# Editing a nanobody against an AraC family regulator

The target is an AraC family helix-turn-helix regulatory protein from Bacteroidota, possibly just one domain of it.

Target sequence: MPVRRCRSIYIKYKVKIIETRLLSSDMRINEMVDEFKFSDESHLNRVFKKYKGMSPSSFRKNELAKFLV

Starting nanobody, numbered sequentially along the chain: QVQLVESGGGLVQSGDSLRLSCTASGRTIIDLDLGWYRQAPGKRRELVADIDDDGDTFYADSVKGRFTISRDNTKDTVYLQMNSLKPEDTAVYYCNAQDLVLNLLYWGKGTQVTVSS

Folding the sequences together gives this model.
Amino acid sequence: MPVRRCRSIYIKYKVKIIETRLLSSDMRINEMVDEFKFSDESHLNRVFKKYKGMSPSSFRKNELAKFLV
Amino acid sequence: QVQLVESGGGLVQSGDSLRLSCTASGRTIIDLDLGWYRQAPGKRRELVADIDDDGDTFYADSVKGRFTISRDNTKDTVYLQMNSLKPEDTAVYYCNAQDLVLNLLYWGKGTQVTVSS
């Protein structure tokens, strides 16, 4: 139980870093796959979706739309 | 020190079943995301199936309903049950594992699956 809670917090933090990079740069998803050692884009997408409820591409699109009125 | 060793590959006929196993040594798999990938000659390596540490599974469309991924954390082993095999399933099958906390990625050396006629 405590180990799984610490792991979940850690992965949530990693997803927060990815989120920040999606919004603050034009970094491509495959570059983050390499940096964070995901097996491929599909793996990164599934982890991100598990914690954010949507894919990284959808997240970036939705967040940028908030600034376009 | 950490190794993933695949087994269970071979030559079979169309319609047959095979079960692949991948055993980790040097660490336990309980906190790892696990997967099976395959690469046919002249093609890019593609995801077949994966299973996260909570047991949630994902399958490529080409194998849904025919293949089943499972994990046995007490044996540090991940399995791929492959039913109704087709010649198109012919490939080298690779096991992989990811530690998302430590940013560690492990790959096996692969096992050949050949499906004839």
């Amino acid at each position: 139980m405590p180990v799984r809670r610490c792991r979940s917090i850690y992965i949530k933090y990693k997803v927060k870093i990815i989120e920040t990079r999606l919004l603050s740069s034009d970094m491509r998803i495959n570059e983050m796959v390499d940096e964070f050692k995901f097996s491929d884009e599909s793996h990164l997408n599934r982890v991100f979706k598990k914690y954010k409820g949507m894919s990284p591409s959808s997240f970036r699109k939705n967040e940028l739309a908030k600034f376009l009125v | 020190q950490v190794q993933l060793v695949e087994s269970g590959g071979g030559l079979v006929q169309s319609g047959d079943s095979l079960r692949l196993s991948c055993t980790a040594s040097g660490r336990t798999i309980i906190d790892l995301d696990l997967g099976w990938y395959r690469q046919a000659p002249g093609k890019r390596r593609e995801l077949v199936a994966d299973i996260d540490d909570d047991g949630d599974t994902f399958y490529a469309d080409s194998v849904k309903g025919r293949f089943t991924i499972s994990r046995d954390n007490t044996k540090d082993t991940v399995y791929l049950q492959m039913n109704s095999l087709k010649p198109e399933d012919t490939a080298v099958y690779y096991c992989n594992a990811q530690d998302l906390v430590l940013n560690l990625l492990y790959w096996g050396k692969g096992t050949q699956v050949t499906v004839s006629s």

All structures and binding effects here were computed, not measured, with each outcome judged by scoring a predicted complex.

## Variant 1: Positions 30 and 53

The binder's isoleucine 30 was changed to serine in CDR1, and aspartate 53 to tyrosine in CDR2. Ile30 had no steady contact, while Asp53 formed salt bridges with the target's Arg4 and Arg7.

The variant ranked level with the start, which was kept. Ser30 grazed Arg4. Tyr53 lay against the target's Arg4 and Ile11 and hydrogen-bonded to Tyr51 and, through a backbone contact, Arg4. These gains may have offset the lost charge pairing.

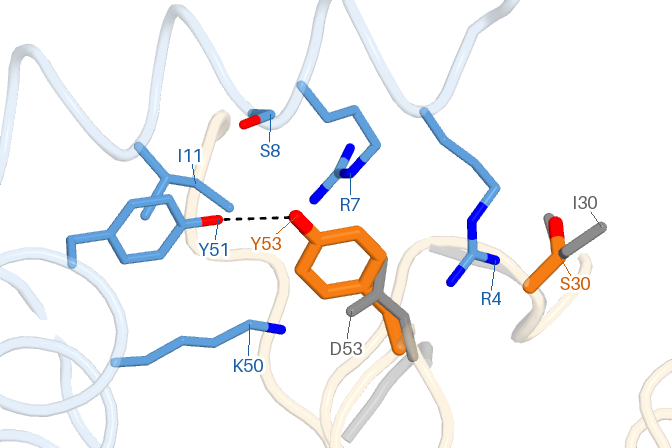
Isoleucine 30 to serine and aspartate 53 to tyrosine near the target's Arg4, Arg7 and Ile11, with old side chains gray, new ones orange and target residues blue. Each close-up shows one of several predicted models, with close polar atoms joined by dashes; some don't hold up in repeat predictions, and the text doesn't count them.

## Variant 2: Positions 53, 54 and 103

Aspartate 53 to tyrosine was combined with aspartate 54 to glutamate and, in CDR3, asparagine 103 to aspartate. On the target, Asp53 had paired with Arg4 and Arg7, and Asp54 with Arg4 and Lys50. Asn103 had hydrogen-bonded to Lys14 and touched Phe36 and Lys37.

The predicted effect was positive, making this the best design so far. Tyr53 rested on Arg7 and Ile11, Glu54 kept only Lys50, and Asp103 formed a salt bridge with Lys14. An acid plausibly suits that lysine-rich spot, though no edit was isolated.

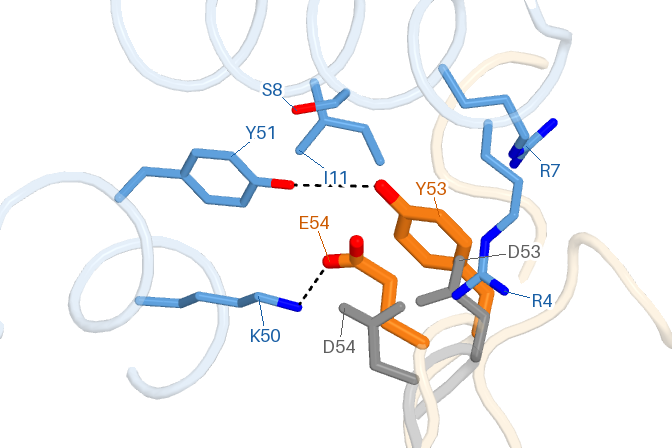
Aspartate 53 to tyrosine and aspartate 54 to glutamate, with the target's Arg7, Ile11 and Lys50.

## Variant 3: Position 33

In CDR1, aspartate 33 was changed to alanine. The aspartate had sat against the target's His43 and hydrogen-bonded to it.

This edit ranked far lower and was dropped. The binder could no longer be placed reliably. Alanine's methyl group cannot hydrogen-bond, so the acid probably served as an anchor.

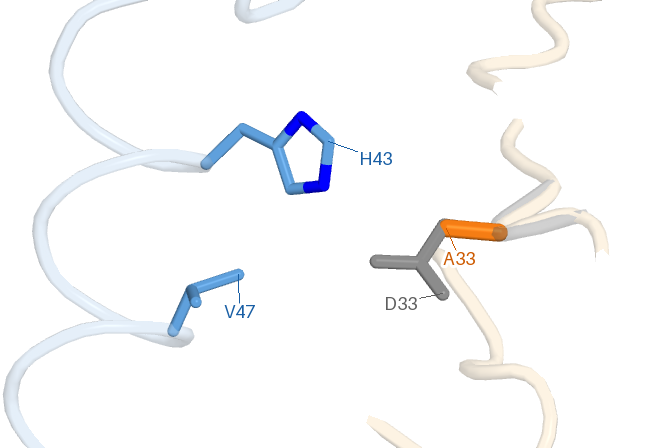
Aspartate 33 to alanine, overlaid on the earlier pose beside the target's His43 and Val47.

## Variant 4: Positions 33, 58 and 99

The edits were aspartate 33 to serine, phenylalanine 58 to tyrosine in CDR2, and aspartate 99 to glutamate in CDR3. The old residues had respectively bonded to the target's His43, leaned on Arg46 and paired with Arg7.

Together they were predicted to be very harmful, and the docking became uncertain. Losing Asp33 may have been enough, given the alanine result, but the other edits could have contributed.

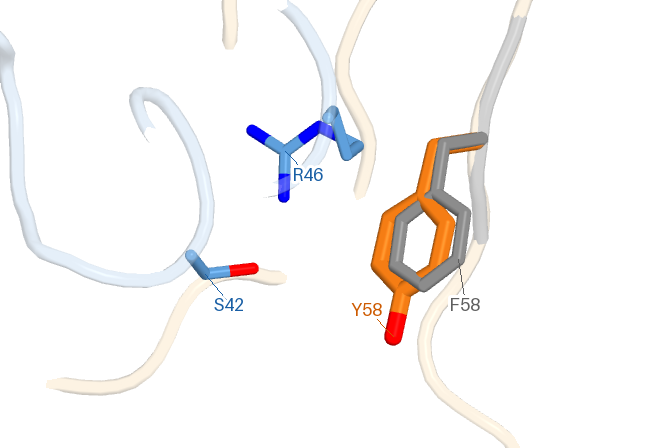
Phenylalanine 58 to tyrosine, superimposed on the earlier pose near the target's Ser42 and Arg46.

## Variant 5: Positions 54 and 58

Glutamate 54 to aspartate came with phenylalanine 58 to tyrosine. Glu54 had paired with the target's Lys50, and Phe58 had lain against Arg46.

The result was inferior by the score and was set aside. Asp54 bridged to both Arg4 and Lys50, and Tyr58 still met Arg46, so the contacts did not explain the drop.

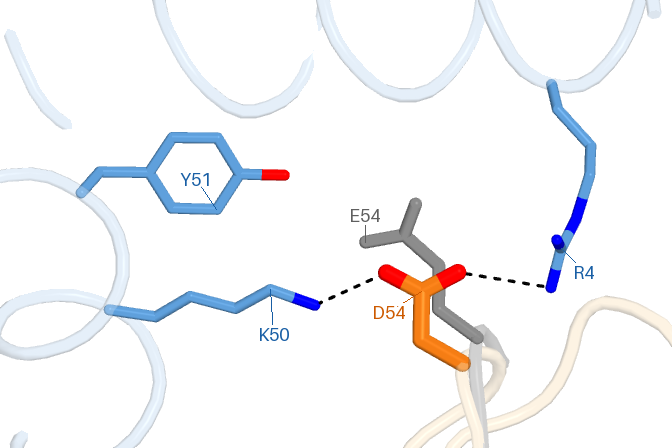
Glutamate 54 to aspartate among the target's Arg4, Lys50 and Tyr51.

## Variant 6: Positions 52 and 99

Here the edits were aspartate 52 to asparagine in CDR2 and aspartate 99 to threonine. These acids had formed salt bridges with the target's Lys50 and Arg7, respectively.

The predicted effect was strongly negative, with no trustworthy binding arrangement. Both replacements were neutral, which likely weakened the attraction to this basic surface.

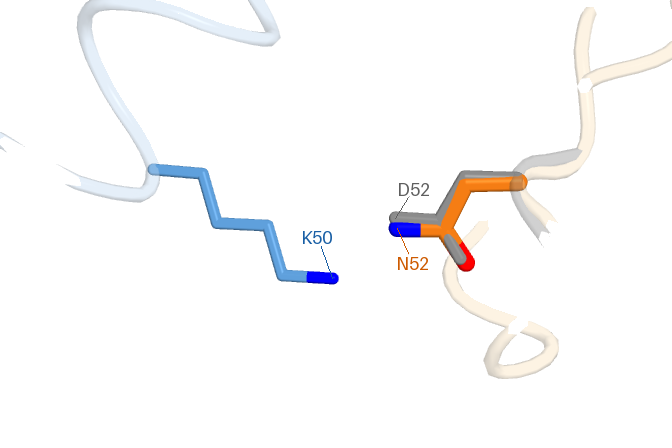
Aspartate 52 to asparagine, laid over the earlier pose next to the target's Lys50.

## Variant 7: Position 30

Isoleucine 30 to serine was tried alone. The isoleucine had made no lasting contact with the target.

The edit was predicted to be harmless but brought no gain, so variant 2 remained the best design so far. Ser30 only brushed the target's Arg4, suggesting a peripheral position.

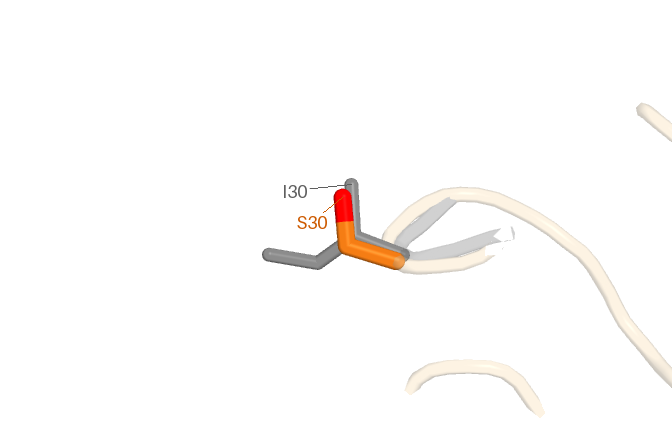
Isoleucine 30 to serine, with no target residue near enough to draw.

## Variant 8: Positions 31, 54 and 99

This variant changed aspartate 31 to asparagine in CDR1, glutamate 54 to asparagine, and aspartate 99 to glutamine. Asp31 and Asp99 had paired with the target's Arg7, and Glu54 with Lys50.

It ranked far lower, and its position on the target was unresolved. Amides can hydrogen-bond but cannot form salt bridges, so the combined loss of charge was the likely cause.

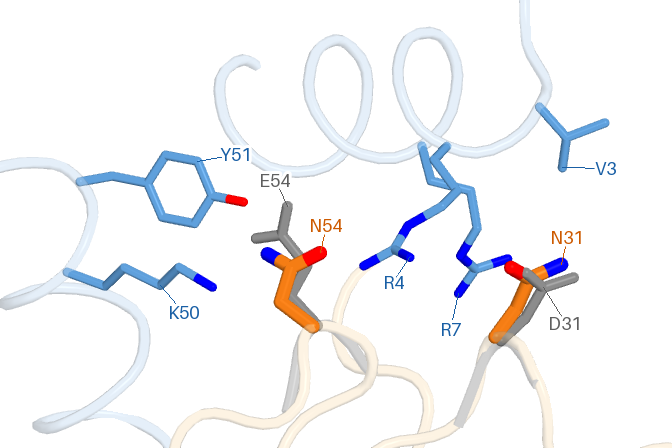
Aspartate 31 and glutamate 54 to asparagine, overlaid on the earlier pose with the target's Arg4, Arg7 and Lys50.

## Variant 9: Positions 101 and 105

CDR3 received valine 101 to leucine and leucine 105 to tryptophan. Val101 had nestled against the target's Arg7 and Tyr10, and Leu105 against Ser39.

The pair proved far inferior by the score and gave no dependable complex. Both side chains grew, so one or both may have crowded the interface.

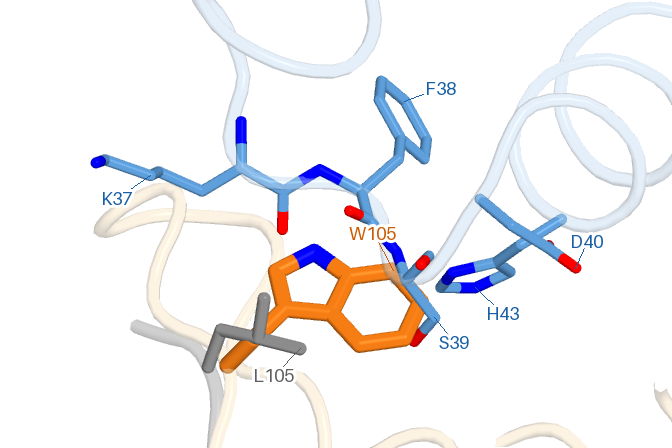
Leucine 105 to tryptophan, placed on the earlier pose by the target's Lys37, Ser39 and Asp40.

## Variant 10: Positions 31 and 101

Aspartate 31 to isoleucine was joined by valine 101 to methionine. Asp31 had held the target's Arg7 through a salt bridge and a backbone hydrogen bond, while Val101 touched Arg7 and Tyr10.

This was predicted to be harmful, and the binder's placement was uncertain. Removing a charge and lengthening a side chain could each have disturbed the fit around Arg7.

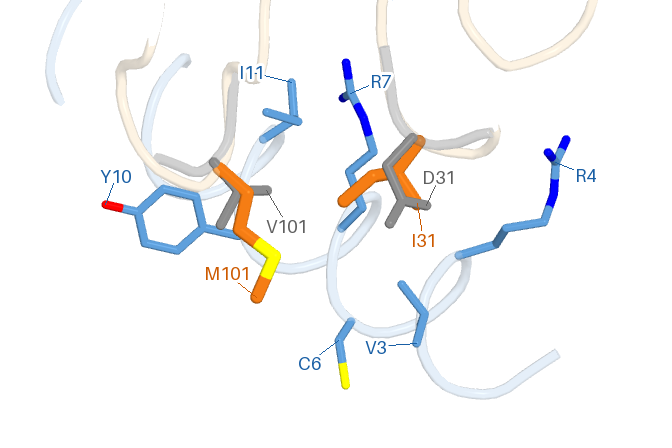
Aspartate 31 to isoleucine and valine 101 to methionine, with the target's Arg7 and Tyr10.

## Variant 11: Positions 53 and 103

Tyrosine 53 to aspartate and aspartate 103 to asparagine restored two starting residues. Tyr53 had covered the target's Arg7 and Ile11, and Asp103 had paired with Lys14.

The variant ranked lower and was not kept. Asp53 regained salt bridges to Arg4 and Arg7 but left Ile11, while Asn103 held Lys14 by only a hydrogen bond. The binder's Asp33 replaced Asp31 as a charge partner for Arg7. Losing either the ring or the charge at 103 could have mattered.

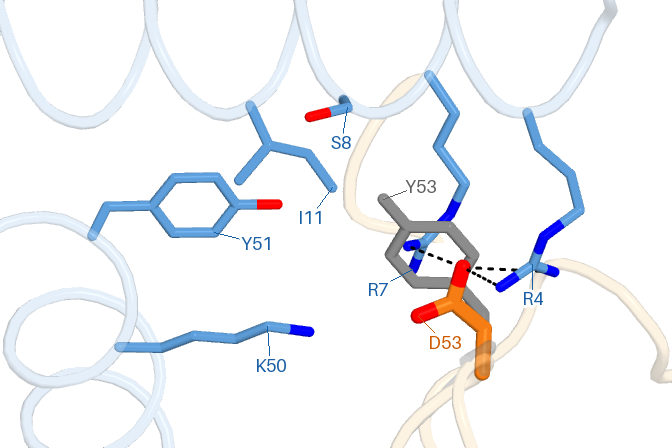
Tyrosine 53 to aspartate near the target's Arg4, Arg7 and Ile11.

## Variant 12: Positions 53 and 98

Tyrosine 53 to aspartate was next paired with glutamine 98 to arginine in CDR3. Tyr53 had contacted the target's Arg7 and Ile11. Gln98 had touched Lys37 and His43, hydrogen-bonding to the Lys37 backbone.

Superior by the score, this became the best design so far. Asp53 paired with Arg4 and Arg7, though the binder's Asp31 and Asp99 lost their bridges to Arg7. Arg98 lay against and hydrogen-bonded to the target's Ser39 and His43, which may have outweighed its closeness to the like-charged Arg46. With Asp103 retained, this result also hinted that losing that charge had hurt variant 11.

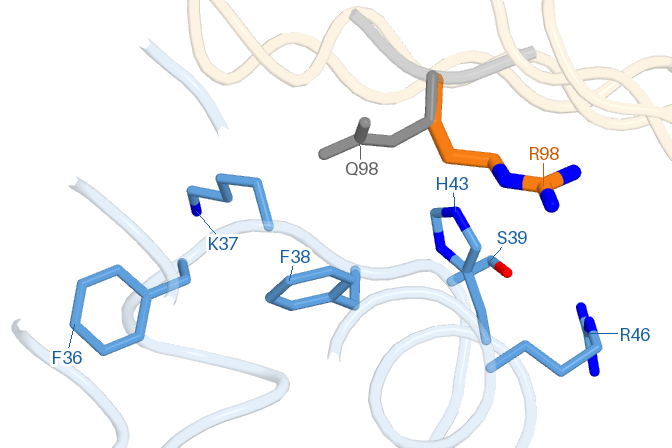
Glutamine 98 to arginine among the target's Ser39, His43 and Arg46.

## Variant 13: Position 98

The only edit was arginine 98 to valine. The arginine had bonded to the target's Ser39 and His43 while sitting near Arg46.

Valine was predicted to be helpful and was carried forward. It still touched Ser39 and His43, and the binder's Asp33 now also rested against His43. The arginine's hydrogen bonds were apparently dispensable, and a compact neutral side chain probably relieved repulsion from Arg46.

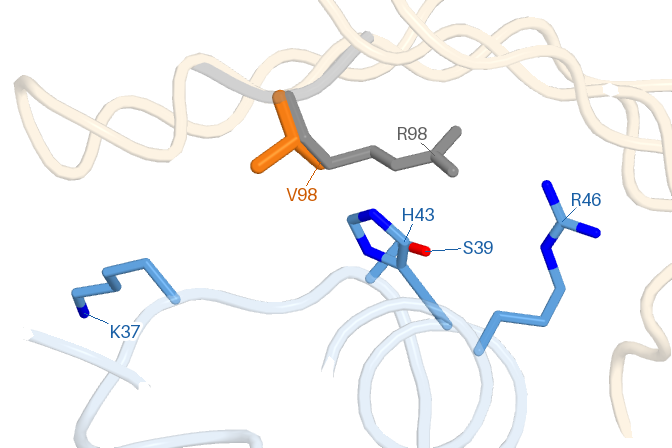
Arginine 98 to valine, with the target's Ser39, His43 and Arg46.

## Variant 14: Positions 30 and 53

Isoleucine 30 to serine and aspartate 53 to tyrosine were applied to this newer design. Ile30 had skimmed the target's Arg4, and Asp53 had paired with Arg4 and Arg7.

The variant ranked higher and became the best design so far. Ser30 remained marginal, while Tyr53 kept a backbone hydrogen bond with Arg4 and settled against Arg7 and Ile11. Its ring was the likelier contributor, since serine alone had changed little earlier. The same edits had been neutral in variant 1, so their value seemed to depend on the surrounding sequence.

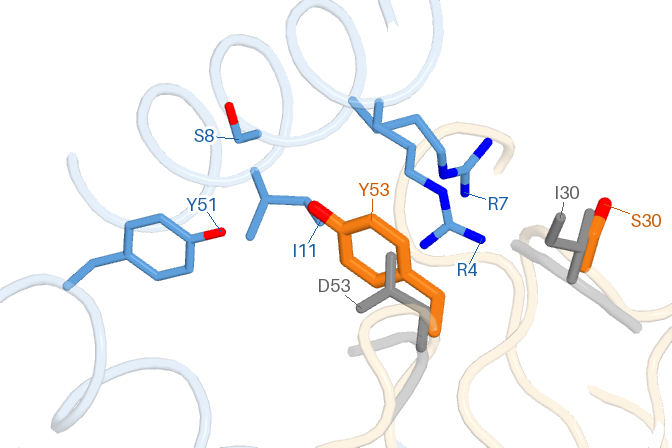
Isoleucine 30 to serine and aspartate 53 to tyrosine beside the target's Arg4, Arg7 and Ile11.

## Variant 15: Positions 51, 53 and 56

CDR2 received isoleucine 51 to glutamine, tyrosine 53 to leucine, and aspartate 56 to threonine. Ile51 had no steady target contact, Tyr53 had met the target's Arg4, Arg7 and Ile11, and Asp56 had paired with Lys50.

The predicted effect was sharply negative, and no reliable docking emerged. The lost ring or charge could have been responsible, as could a polar residue at 51 unsettling the nanobody's fold.

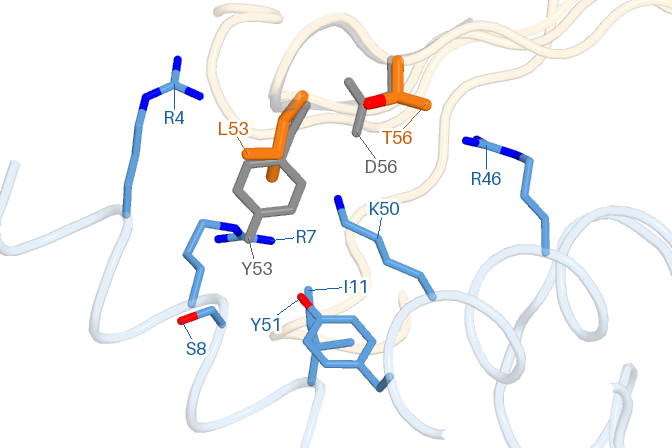
Tyrosine 53 to leucine and aspartate 56 to threonine, overlaid on the earlier pose near the target's Arg7, Ile11 and Lys50.

## Variant 16: Positions 54, 101 and 103

The edits were glutamate 54 to aspartate, valine 101 to leucine, and aspartate 103 to asparagine. Glu54 had paired with the target's Lys50, Val101 had touched Arg7 and Tyr10, and Asp103 had bridged to Lys14.

This combination ranked far lower and was dropped. Asp54 and Leu101 kept the same partners, but Asn103 reduced the salt bridge to a hydrogen bond, and the binder's Leu100 lost touch with the target's His43. Weaker charge pairing and a shifted CDR3 were both plausible causes.

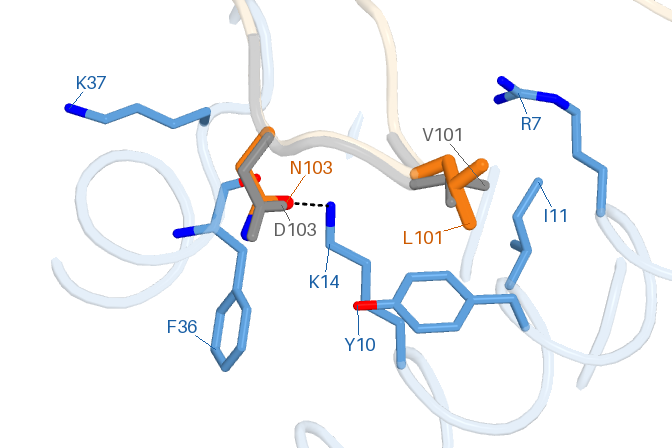
Valine 101 to leucine and aspartate 103 to asparagine, with the target's Arg7, Tyr10 and Lys14.

## The final design

Variant 14 was the best overall, ranking far higher than the start, with a moderately confident predicted interface. It differed from the start by carrying Ser30, Tyr53, Glu54, Val98 and Asp103.

Final sequence: QVQLVESGGGLVQSGDSLRLSCTASGRTISDLDLGWYRQAPGKRRELVADIDYEGDTFYADSVKGRFTISRDNTKDTVYLQMNSLKPEDTAVYYCNAVDLVLDLLYWGKGTQVTVSS

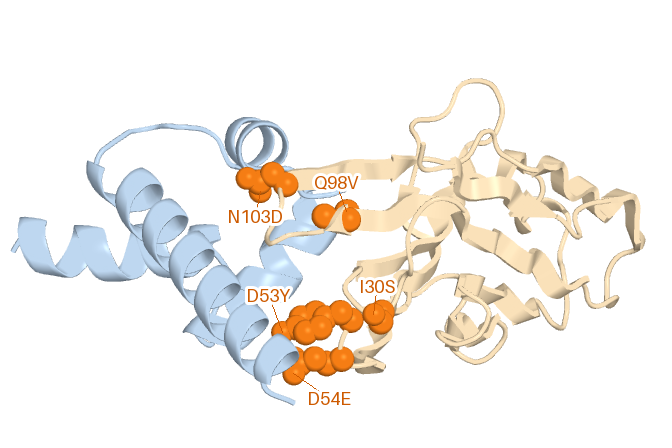
The whole final complex, with the target pale blue, the binder pale orange and side chains that differ from the start as orange spheres.

## What this target wants from a binder

The predictions favored acids facing the target's basic residues: binder Asp31 and Asp99 at Arg7, Asp52, Glu54 and Asp56 at Lys50, and Asp103 at Lys14. That evidence came from combined edits. The clearest single requirement was the binder's Asp33, opposite the target's His43.

Among uncharged contacts, they favored Tyr53 over the target's Arg7 and Ile11, depending on context, and compact valines at binder positions 98 and 101. Some contacts were retained without ever being edited: the binder's Leu100 among Ile11, Phe38 and Val47, its framework Tyr37 at Ser39 and Asp40, and its Asp50 at Arg46.

The predictions argued against neutralizing the interface acids or placing a positive charge at 98, near the target's Arg46. More tentatively, they disfavored larger side chains at binder positions 101 and 105, and tyrosine in place of Phe58.